The target is CbiX, a cobalamin (vitamin B12) biosynthesis protein from Pseudomonadota, and the sequence used here may be one domain of it. The site combines a largely hydrophobic helical surface with neighbouring loops rich in glycine and aromatic residues. The binder is a 65-residue minibinder with three helices.

Target sequence: MSSTQKKAVVLFGHGARDPQWAEPMKRLQSILIGQLPNVQVELAFLELMAPSLPDTVDCMAQGGVTHIQVVPIFFGRGGHLKNDFPVIMAELKARHPGLNIEATSAVGQWDAVWQAIANEIVQQV

Starting binder sequence: PSPPEMAMEDLKEQIKTSSPKLALVLSFILMELKYFYDTGSKEGTQEFLDIVLGVNKALRDARNQ

A model of the two together, with the target as the first chain:
């Protein structure tokens, strides 16, 4: 009955000193859990908060996850996307050679995200 | 309060009156400004301050604020 593939999505953000700031991430997680049956949806953070992306991936792999899609919740052009993220991803792929780990582009690069802002502005004019 | 702190509070108010999809996107932009501000990144703070000020003004103008 069950597939040999066990899929997960990781919502990856910067982190914050006050964990209350992670509420938008939790809201997105809740939405996705409701829309993606049979897909594990987890949060991970670059710094300031647990869990880290490496810890999240390690835990999911130990739990039998075979396919992971990482979604970076980043909007800027900062060095974290160019410098830190590729290194982290390469290390995770090397540590888990049997695991299929992929990443989307950062959500700030998605036209649909910016279209949502534009649509609201247009409706208010 | 500093300009970034004022901009963040203003954006929080705009979020309360936004559609659910827009509110979620604005919340992530708010988190980005908060992150760079808290970690002391002048470049990141300025980039997202400019974005947030622009968004606040556009939404306020559209909402007749």
């Amino acid at each position: 009955m069950s597939s040999t593939q066990k899929k997960a999505v990781v919502l990856f953000g910067h982190g914050a000193r006050d964990p209350q700031w992670a509420e938008p991430m939790k809201r997105l997680q809740s939405i996705l859990i409701g829309q993606l049956p049979n897909v594990q949806v987890e949060l991970a953070f670059l710094e300031l908060m647990a869990p880290s992306l490496p810890d999240t991936v390690d835990c999911m792999a130990q739990g039998g996850v075979t396919h992971i899609q990482v979604v970076p919740i980043f909007f800027g052009r900062g060095g974290h996307l160019k410098n830190d993220f590729p290194v982290i991803m390469a290390e995770l792929k090397a540590r888990h050679p049997g695991l299929n780990i992929e990443a989307t582009s950062a959500v700030g690069q998605w036209d649909a995200v910016w279209q949502a802002i534009a649509n609201e502005i247009v409706q208010q004019v | 309060p500093s300009p970034p702190e004022m901009a963040m509070e203003d954006l929080k108010e705009q979020i309360k009156t936004s559609s659910p999809k827009l509110a979620l996107v604005l919340s992530f932009i708010l988190m980005e400004l908060k992150y760079f501000y808290d970690t002391g990144s002048k470049e990141g703070t300025q980039e997202f301050l400019d974005i947030v000020l622009g968004v606040n003004k556009a939404l306020r103008d559209a909402r007749n604020q």

The helical part of the site includes target W21, P24, M25 and L28 and the stretch from V113 to Q124, while the loops supply H14, R17, L46 to L48 and I73 to G78. All structures are predicted, and each effect comes from comparing computed interfaces rather than from measurement. Each mutant is built on and compared with the parent, the best design up to that point. Initially this is the starting binder, which cannot be placed on the target with confidence.

S19H, in the loop after binder helix 1, ranks about the same as the parent. Neither the serine nor the larger histidine gives a reliable binding geometry, so there are no contacts to compare. S19 is retained.

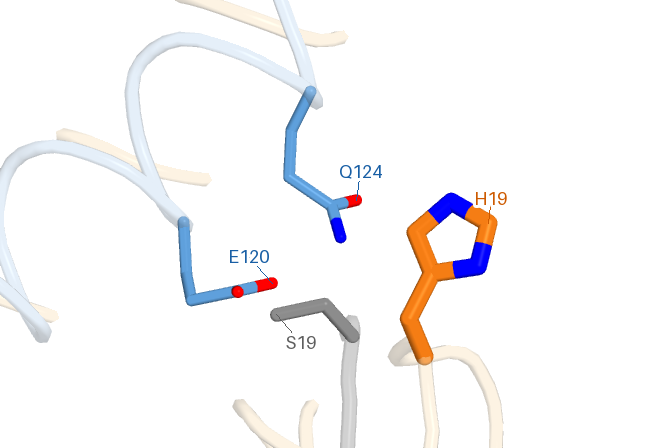
Binder mutation S19H near target E120 and Q124, with the old side chain in gray, the new one in orange and target residues in blue. Dashes in these pictures mark polar contacts in a single prediction; the text goes by what most predictions agree on, which may be fewer bonds.

K12L, in helix 1, also leaves the ranking essentially unchanged and is not kept. Exchanging a charged side chain for a hydrophobic one here leaves the binder's placement as uncertain as before.

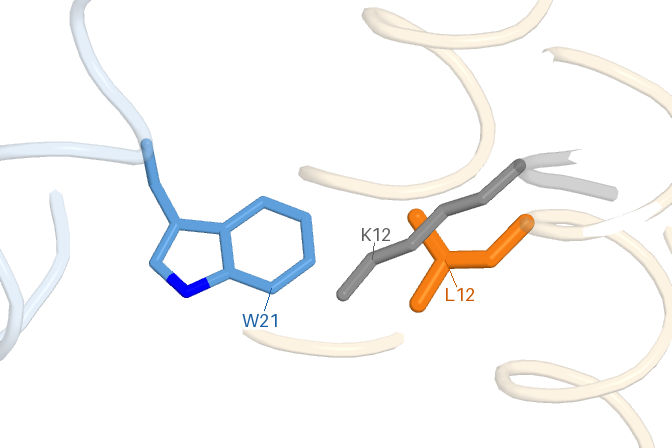
Binder mutation K12L beside target W21.

With E32Y, in helix 2, predicted binding is weaker. A carboxylate gives way to a bulky aromatic ring, but neither design docks convincingly, so contacts cannot explain the decline. The parent keeps E32.

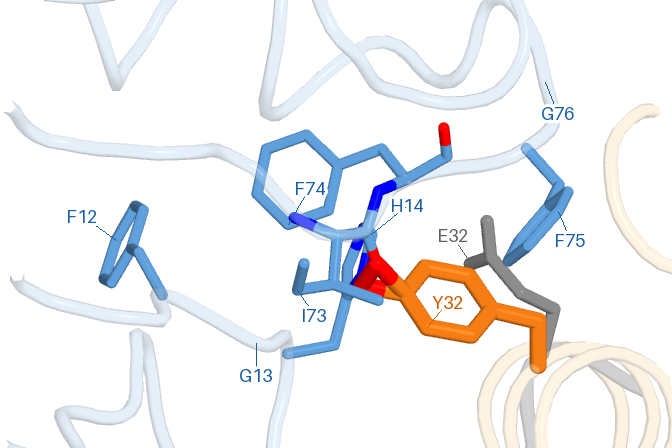
Binder mutation E32Y among target residues including H14, F74 and F75.

L22V+V25I, in helix 2, ranks far better and becomes the parent. The binder now adopts a defined position, with its V22 against target A116 and E120 and its I25 against target F75, V113 and I117. A shorter side chain at 22 may let the helices approach while a longer one at 25 fills a hydrophobic recess. Because the mutations arrive together, neither can be credited alone.

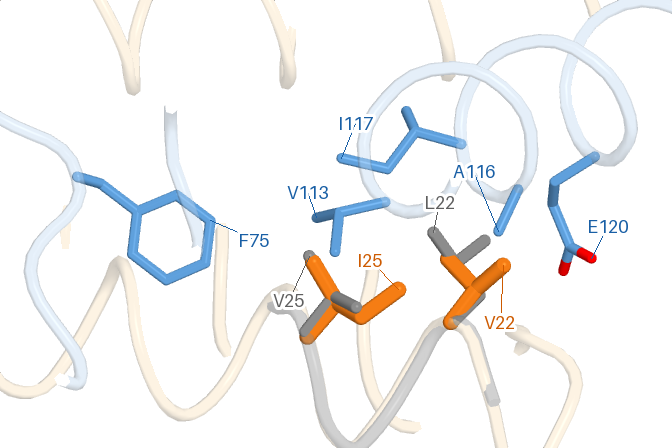
Binder mutations L22V+V25I with target F75, V113, A116, I117 and E120.

E32K+K34F, in helix 2, ranks far worse and is discarded. In the parent, binder E32 hydrogen-bonds to target H14 and the backbone of F75 and lies against H14, F74 and F75, while binder K34 rests on target W21. The mutant has no dependable placement. Lysine cannot accept hydrogen bonds as glutamate does, which is a plausible cause, although K34F may contribute.

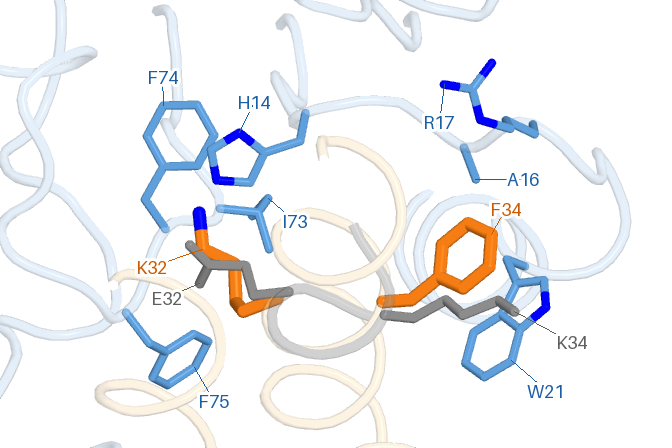
Binder mutations E32K+K34F laid onto the parent's pose, near target H14, W21, F74 and F75.

Predicted binding is weaker for F28L+M31L, also in helix 2. Binder F28 reaches target P24, M25, L28, I73 and F75, and the smaller leucine loses target L28. Binder M31 spans target W21, P24 and M25, whereas leucine retains only W21. Elsewhere, binder I29 gains target W114, but binder V22 and E32 stop packing against target A116 and F75, respectively. Poorer filling of this hydrophobic patch is the likely cost, and both original residues stay.

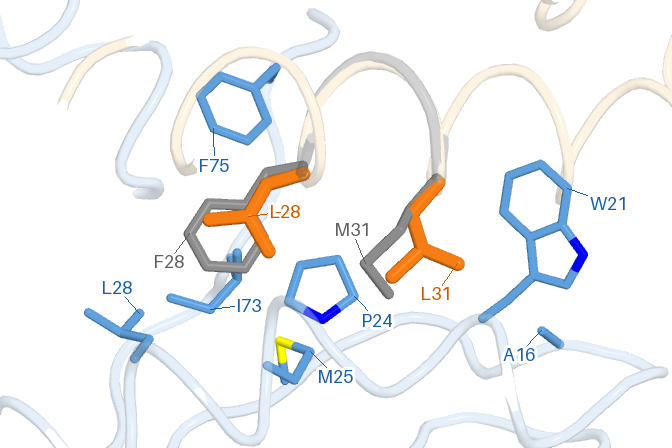
Binder mutations F28L+M31L facing target W21, P24, M25, L28, I73 and F75.

F36V, late in helix 2, makes no appreciable difference to the ranking. The phenylalanine leans on target H14, while valine has no lasting contact. Binder L24 and E47 also lose contacts, but binder E32 gains a hydrogen bond to the target G76 backbone, and binder E43 and I51 reach target G79 and W114, respectively. These shifts may offset each other. The parent is unchanged.

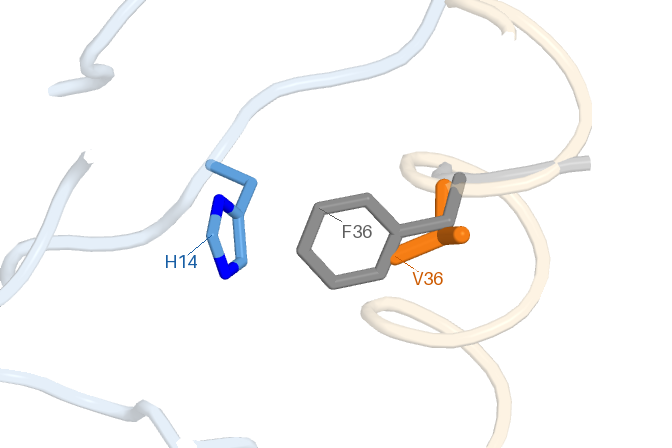
Binder mutation F36V beside target H14.

I29V, in helix 2, makes predicted binding far weaker and is not carried forward. Both side chains touch target F75, and the mutant even adds contacts from binder E32 to the target G76 backbone and from binder E47 to target R77. The contacts therefore do not account for the drop. One possibility is that packing here depends on the methyl group that valine lacks.

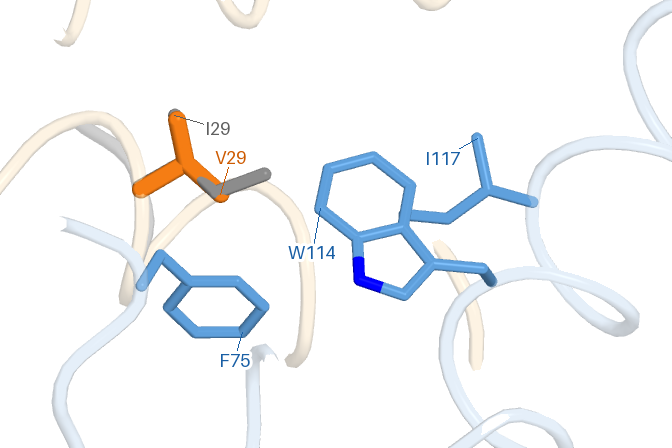
Binder mutation I29V with target F75, W114 and I117.

The helix 3 mutant E47S ranks worse. Binder E47 lies against target G76 and hydrogen-bonds to the backbone of R77, whereas serine makes no persistent contact, probably because it is too short to reach this loop. Binder V55 gains target W114, but binder V22 and F36 lose target A116 and H14, respectively. The glutamate is retained.

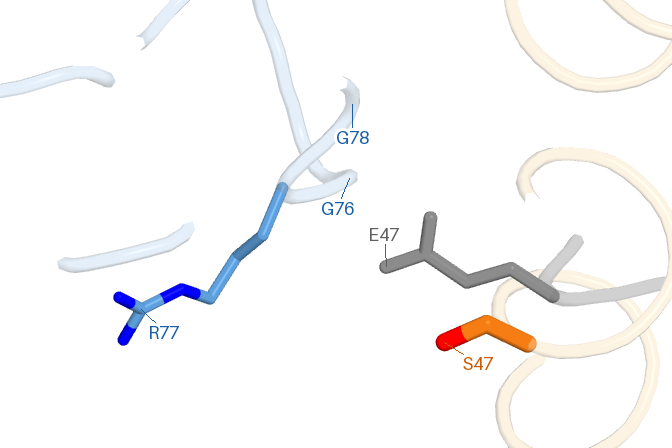
Binder mutation E47S next to target G76, R77 and G78.

F28I+M31I, in helix 2, ranks far worse. The parent's broad coverage of target W21, P24, M25, L28, I73 and F75 gives way to an uncertain placement. Isoleucine branches close to the backbone and may fit this surface even less well than leucine. Both double mutants suggest that shape and reach matter beyond hydrophobicity, though neither separates the two positions. Binder F28 and M31 remain.

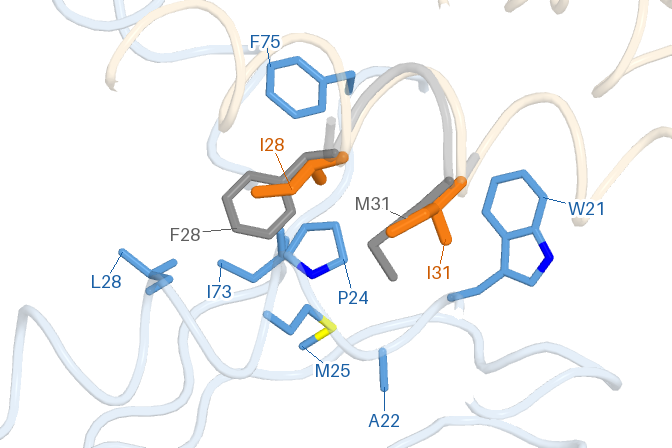
Binder mutations F28I+M31I with target W21, P24, M25, L28, I73 and F75.

For S27M, in helix 2, predicted binding is weaker. Serine and methionine both sit against target P24, so the contacts offer no clear explanation. The longer, flexible side chain finds no additional partner and may simply be harder to accommodate. Binder S27 stays.

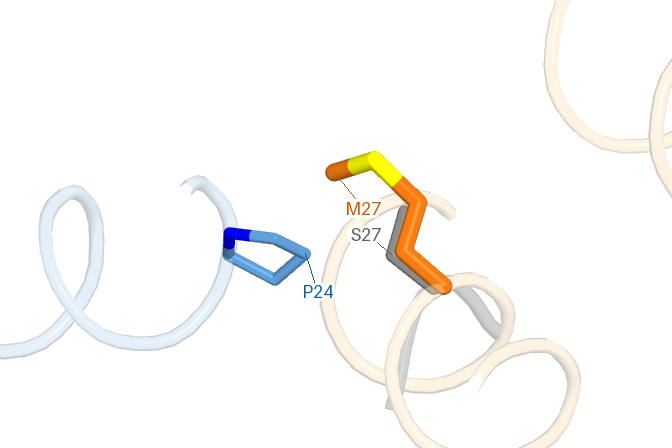
Binder mutation S27M beside target P24.

T17K, in helix 1, ranks better and is carried forward. Threonine only grazes target E120 and Q124, and lysine makes similarly marginal contact with E120 alone. No new direct interaction explains the gain. Longer-range attraction to the acidic E120 could contribute, as could lysine's greater tendency to form a helix.

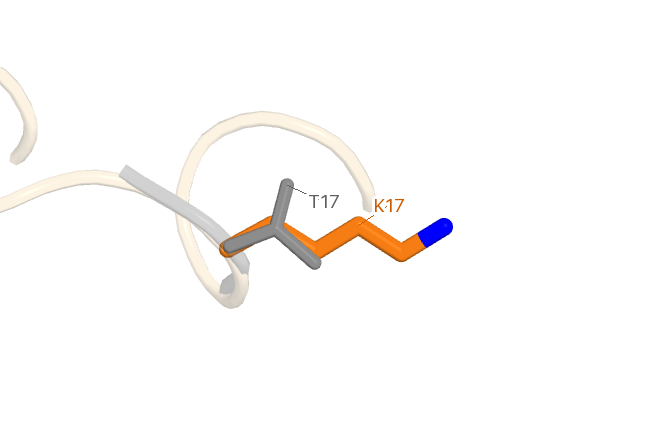
Binder mutation T17K, with no target residue near enough to be drawn.

With L59F, in helix 3, predicted binding is stronger, and this mutant becomes the parent. Leucine scarcely reaches target E120 and I121, whereas phenylalanine lies across I117, E120, I121 and Q124. Binder A62 and Q65 also gain contact with target V125. Binder R63 gives up its salt bridge to target E120 and its contact with Q124, so the ring's broader packing appears to outweigh those losses.

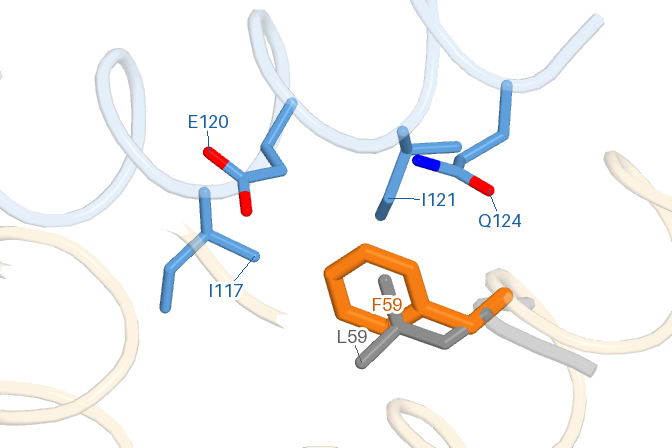
Binder mutation L59F with target I117, E120, I121 and Q124.

A58L+Q65M, which alters helix 3 and the binder's C-terminal residue, ranks worse and is dropped. Binder position 58 still meets target I121, and position 65 still meets target V125. Binder E32 gains packing against target H14, but binder L26 and A62 lose target I117 and V125, respectively. The larger leucine may hold the helices apart, although its effect cannot be separated from that of Q65M.

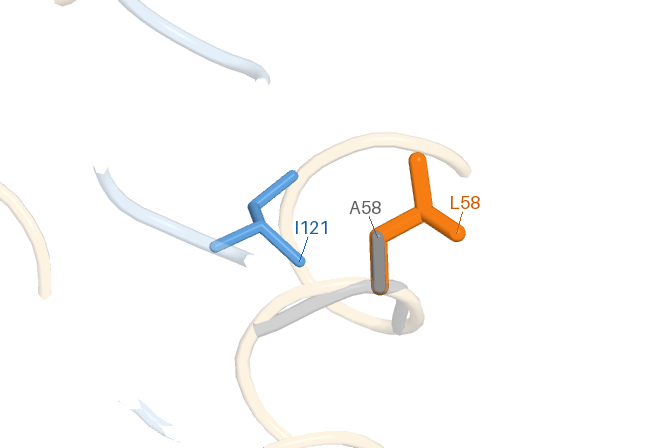
Binder mutation A58L beside target I121.

I29T, in helix 2, ranks far worse, and isoleucine is kept. Threonine only brushes target F75, against which isoleucine packs, and binder A58 and A62 lose target I121 and V125, respectively. A hydroxyl group is a poor match for a nonpolar surface, but polarity cannot explain the similar outcome of I29V. Lost side-chain volume is the interpretation that fits both mutants.

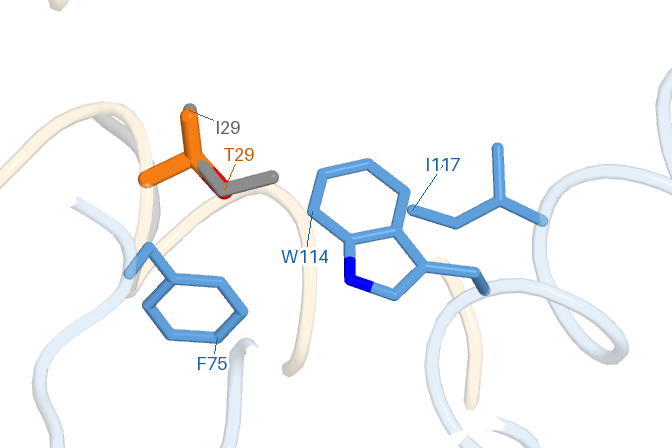
Binder mutation I29T with target F75, W114 and I117.

A62V, in helix 3, weakens predicted binding. Valine touches the same target residues as alanine, namely I121, Q124 and V125. However, binder A58 loses target I121 and binder Q65 loses target V125, while binder E32 gains packing against target H14. The extra bulk probably displaces the end of the helix from an already close fit. Alanine is retained.

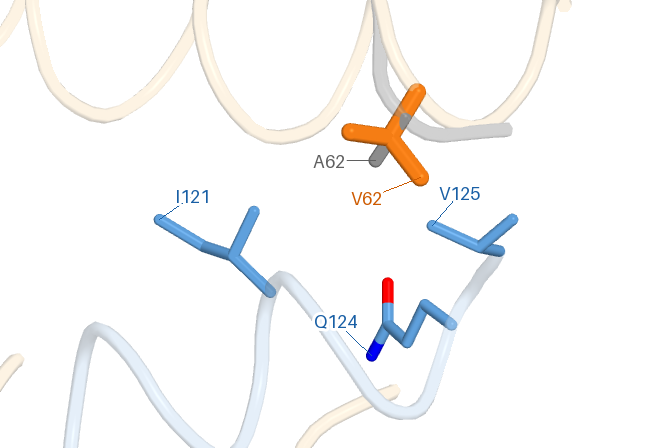
Binder mutation A62V with target I121, Q124 and V125.

S19K+V22F, spanning the loop after helix 1 and the start of helix 2, ranks far worse and is not kept. In the parent, binder S19 hydrogen-bonds to target E120 through both its backbone and its side chain, and binder V22 fits against target A116 and E120. The mutant can no longer be positioned reliably. Loss of the serine hydroxyl, crowding by phenylalanine, or both could be responsible.

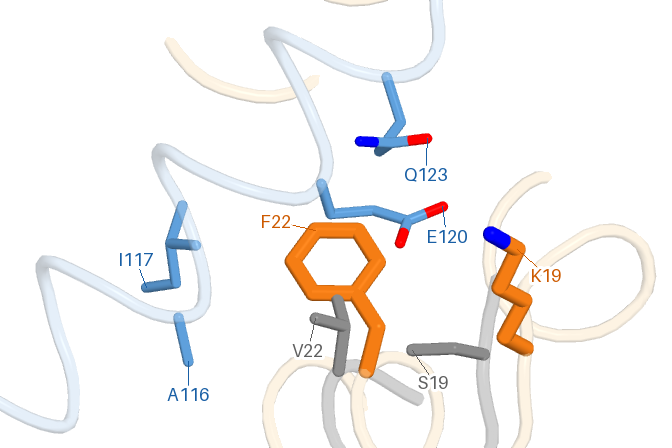
Binder mutations S19K+V22F near target A116, I117, E120 and Q123.

The best design overall is T17K+L22V+V25I+L59F. It ranks far better than the starting binder, and its interface is predicted with confidence.

Final binder sequence: PSPPEMAMEDLKEQIKKSSPKVALILSFILMELKYFYDTGSKEGTQEFLDIVLGVNKAFRDARNQ

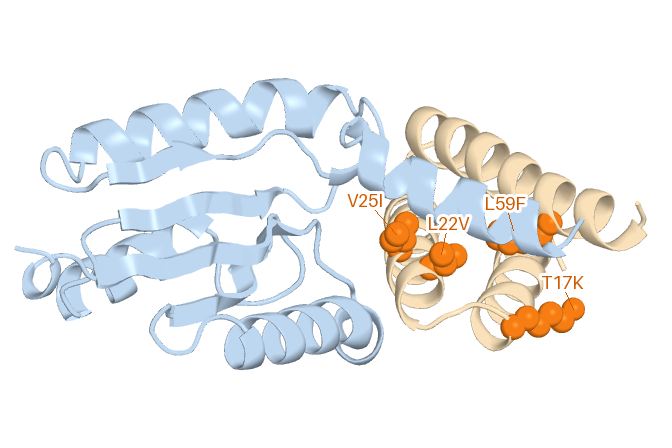
The whole final complex, with the target in pale blue, the binder in pale orange and the side chains that differ from the start as orange spheres.

Against this target, the predictions favor a closely fitted hydrophobic face on binder helix 2. The pairing of a compact V22 with I25 covers target F75 and the helix bearing V113, A116, I117 and E120. An aromatic F28 and a flexible M31 on the binder together span target W21, P24, M25, L28, I73 and F75, and binder position 29 favors the full bulk of isoleucine beside target F75. On helix 3, an aromatic ring at 59 suits the target surface from I117 to Q124, with small alanines at 58 and 62 alongside.

Polar contacts border this core in the modelled complex. Binder S19 hydrogen-bonds to target E120, binder E32 to target H14 and the F75 backbone, and binder E47 to the target R77 backbone, which argues for keeping the serine and both glutamates. Binder Y35 also hydrogen-bonds to target E47, although no mutant tests it. Lysine is preferred to threonine at binder position 17 despite minimal contact, and position 36 tolerates valine.

The predictions disfavor smaller side chains at binder positions 29 and 47, larger ones at 27 and 62, tyrosine at 32, and the joint replacement of F28 and M31 by leucines or isoleucines. S19K+V22F, E32K+K34F and A58L+Q65M are disfavored as pairs. Added hydrophobic bulk appears useful where it reaches new target surface, as at position 59, and costly where a small residue already touches the same partners.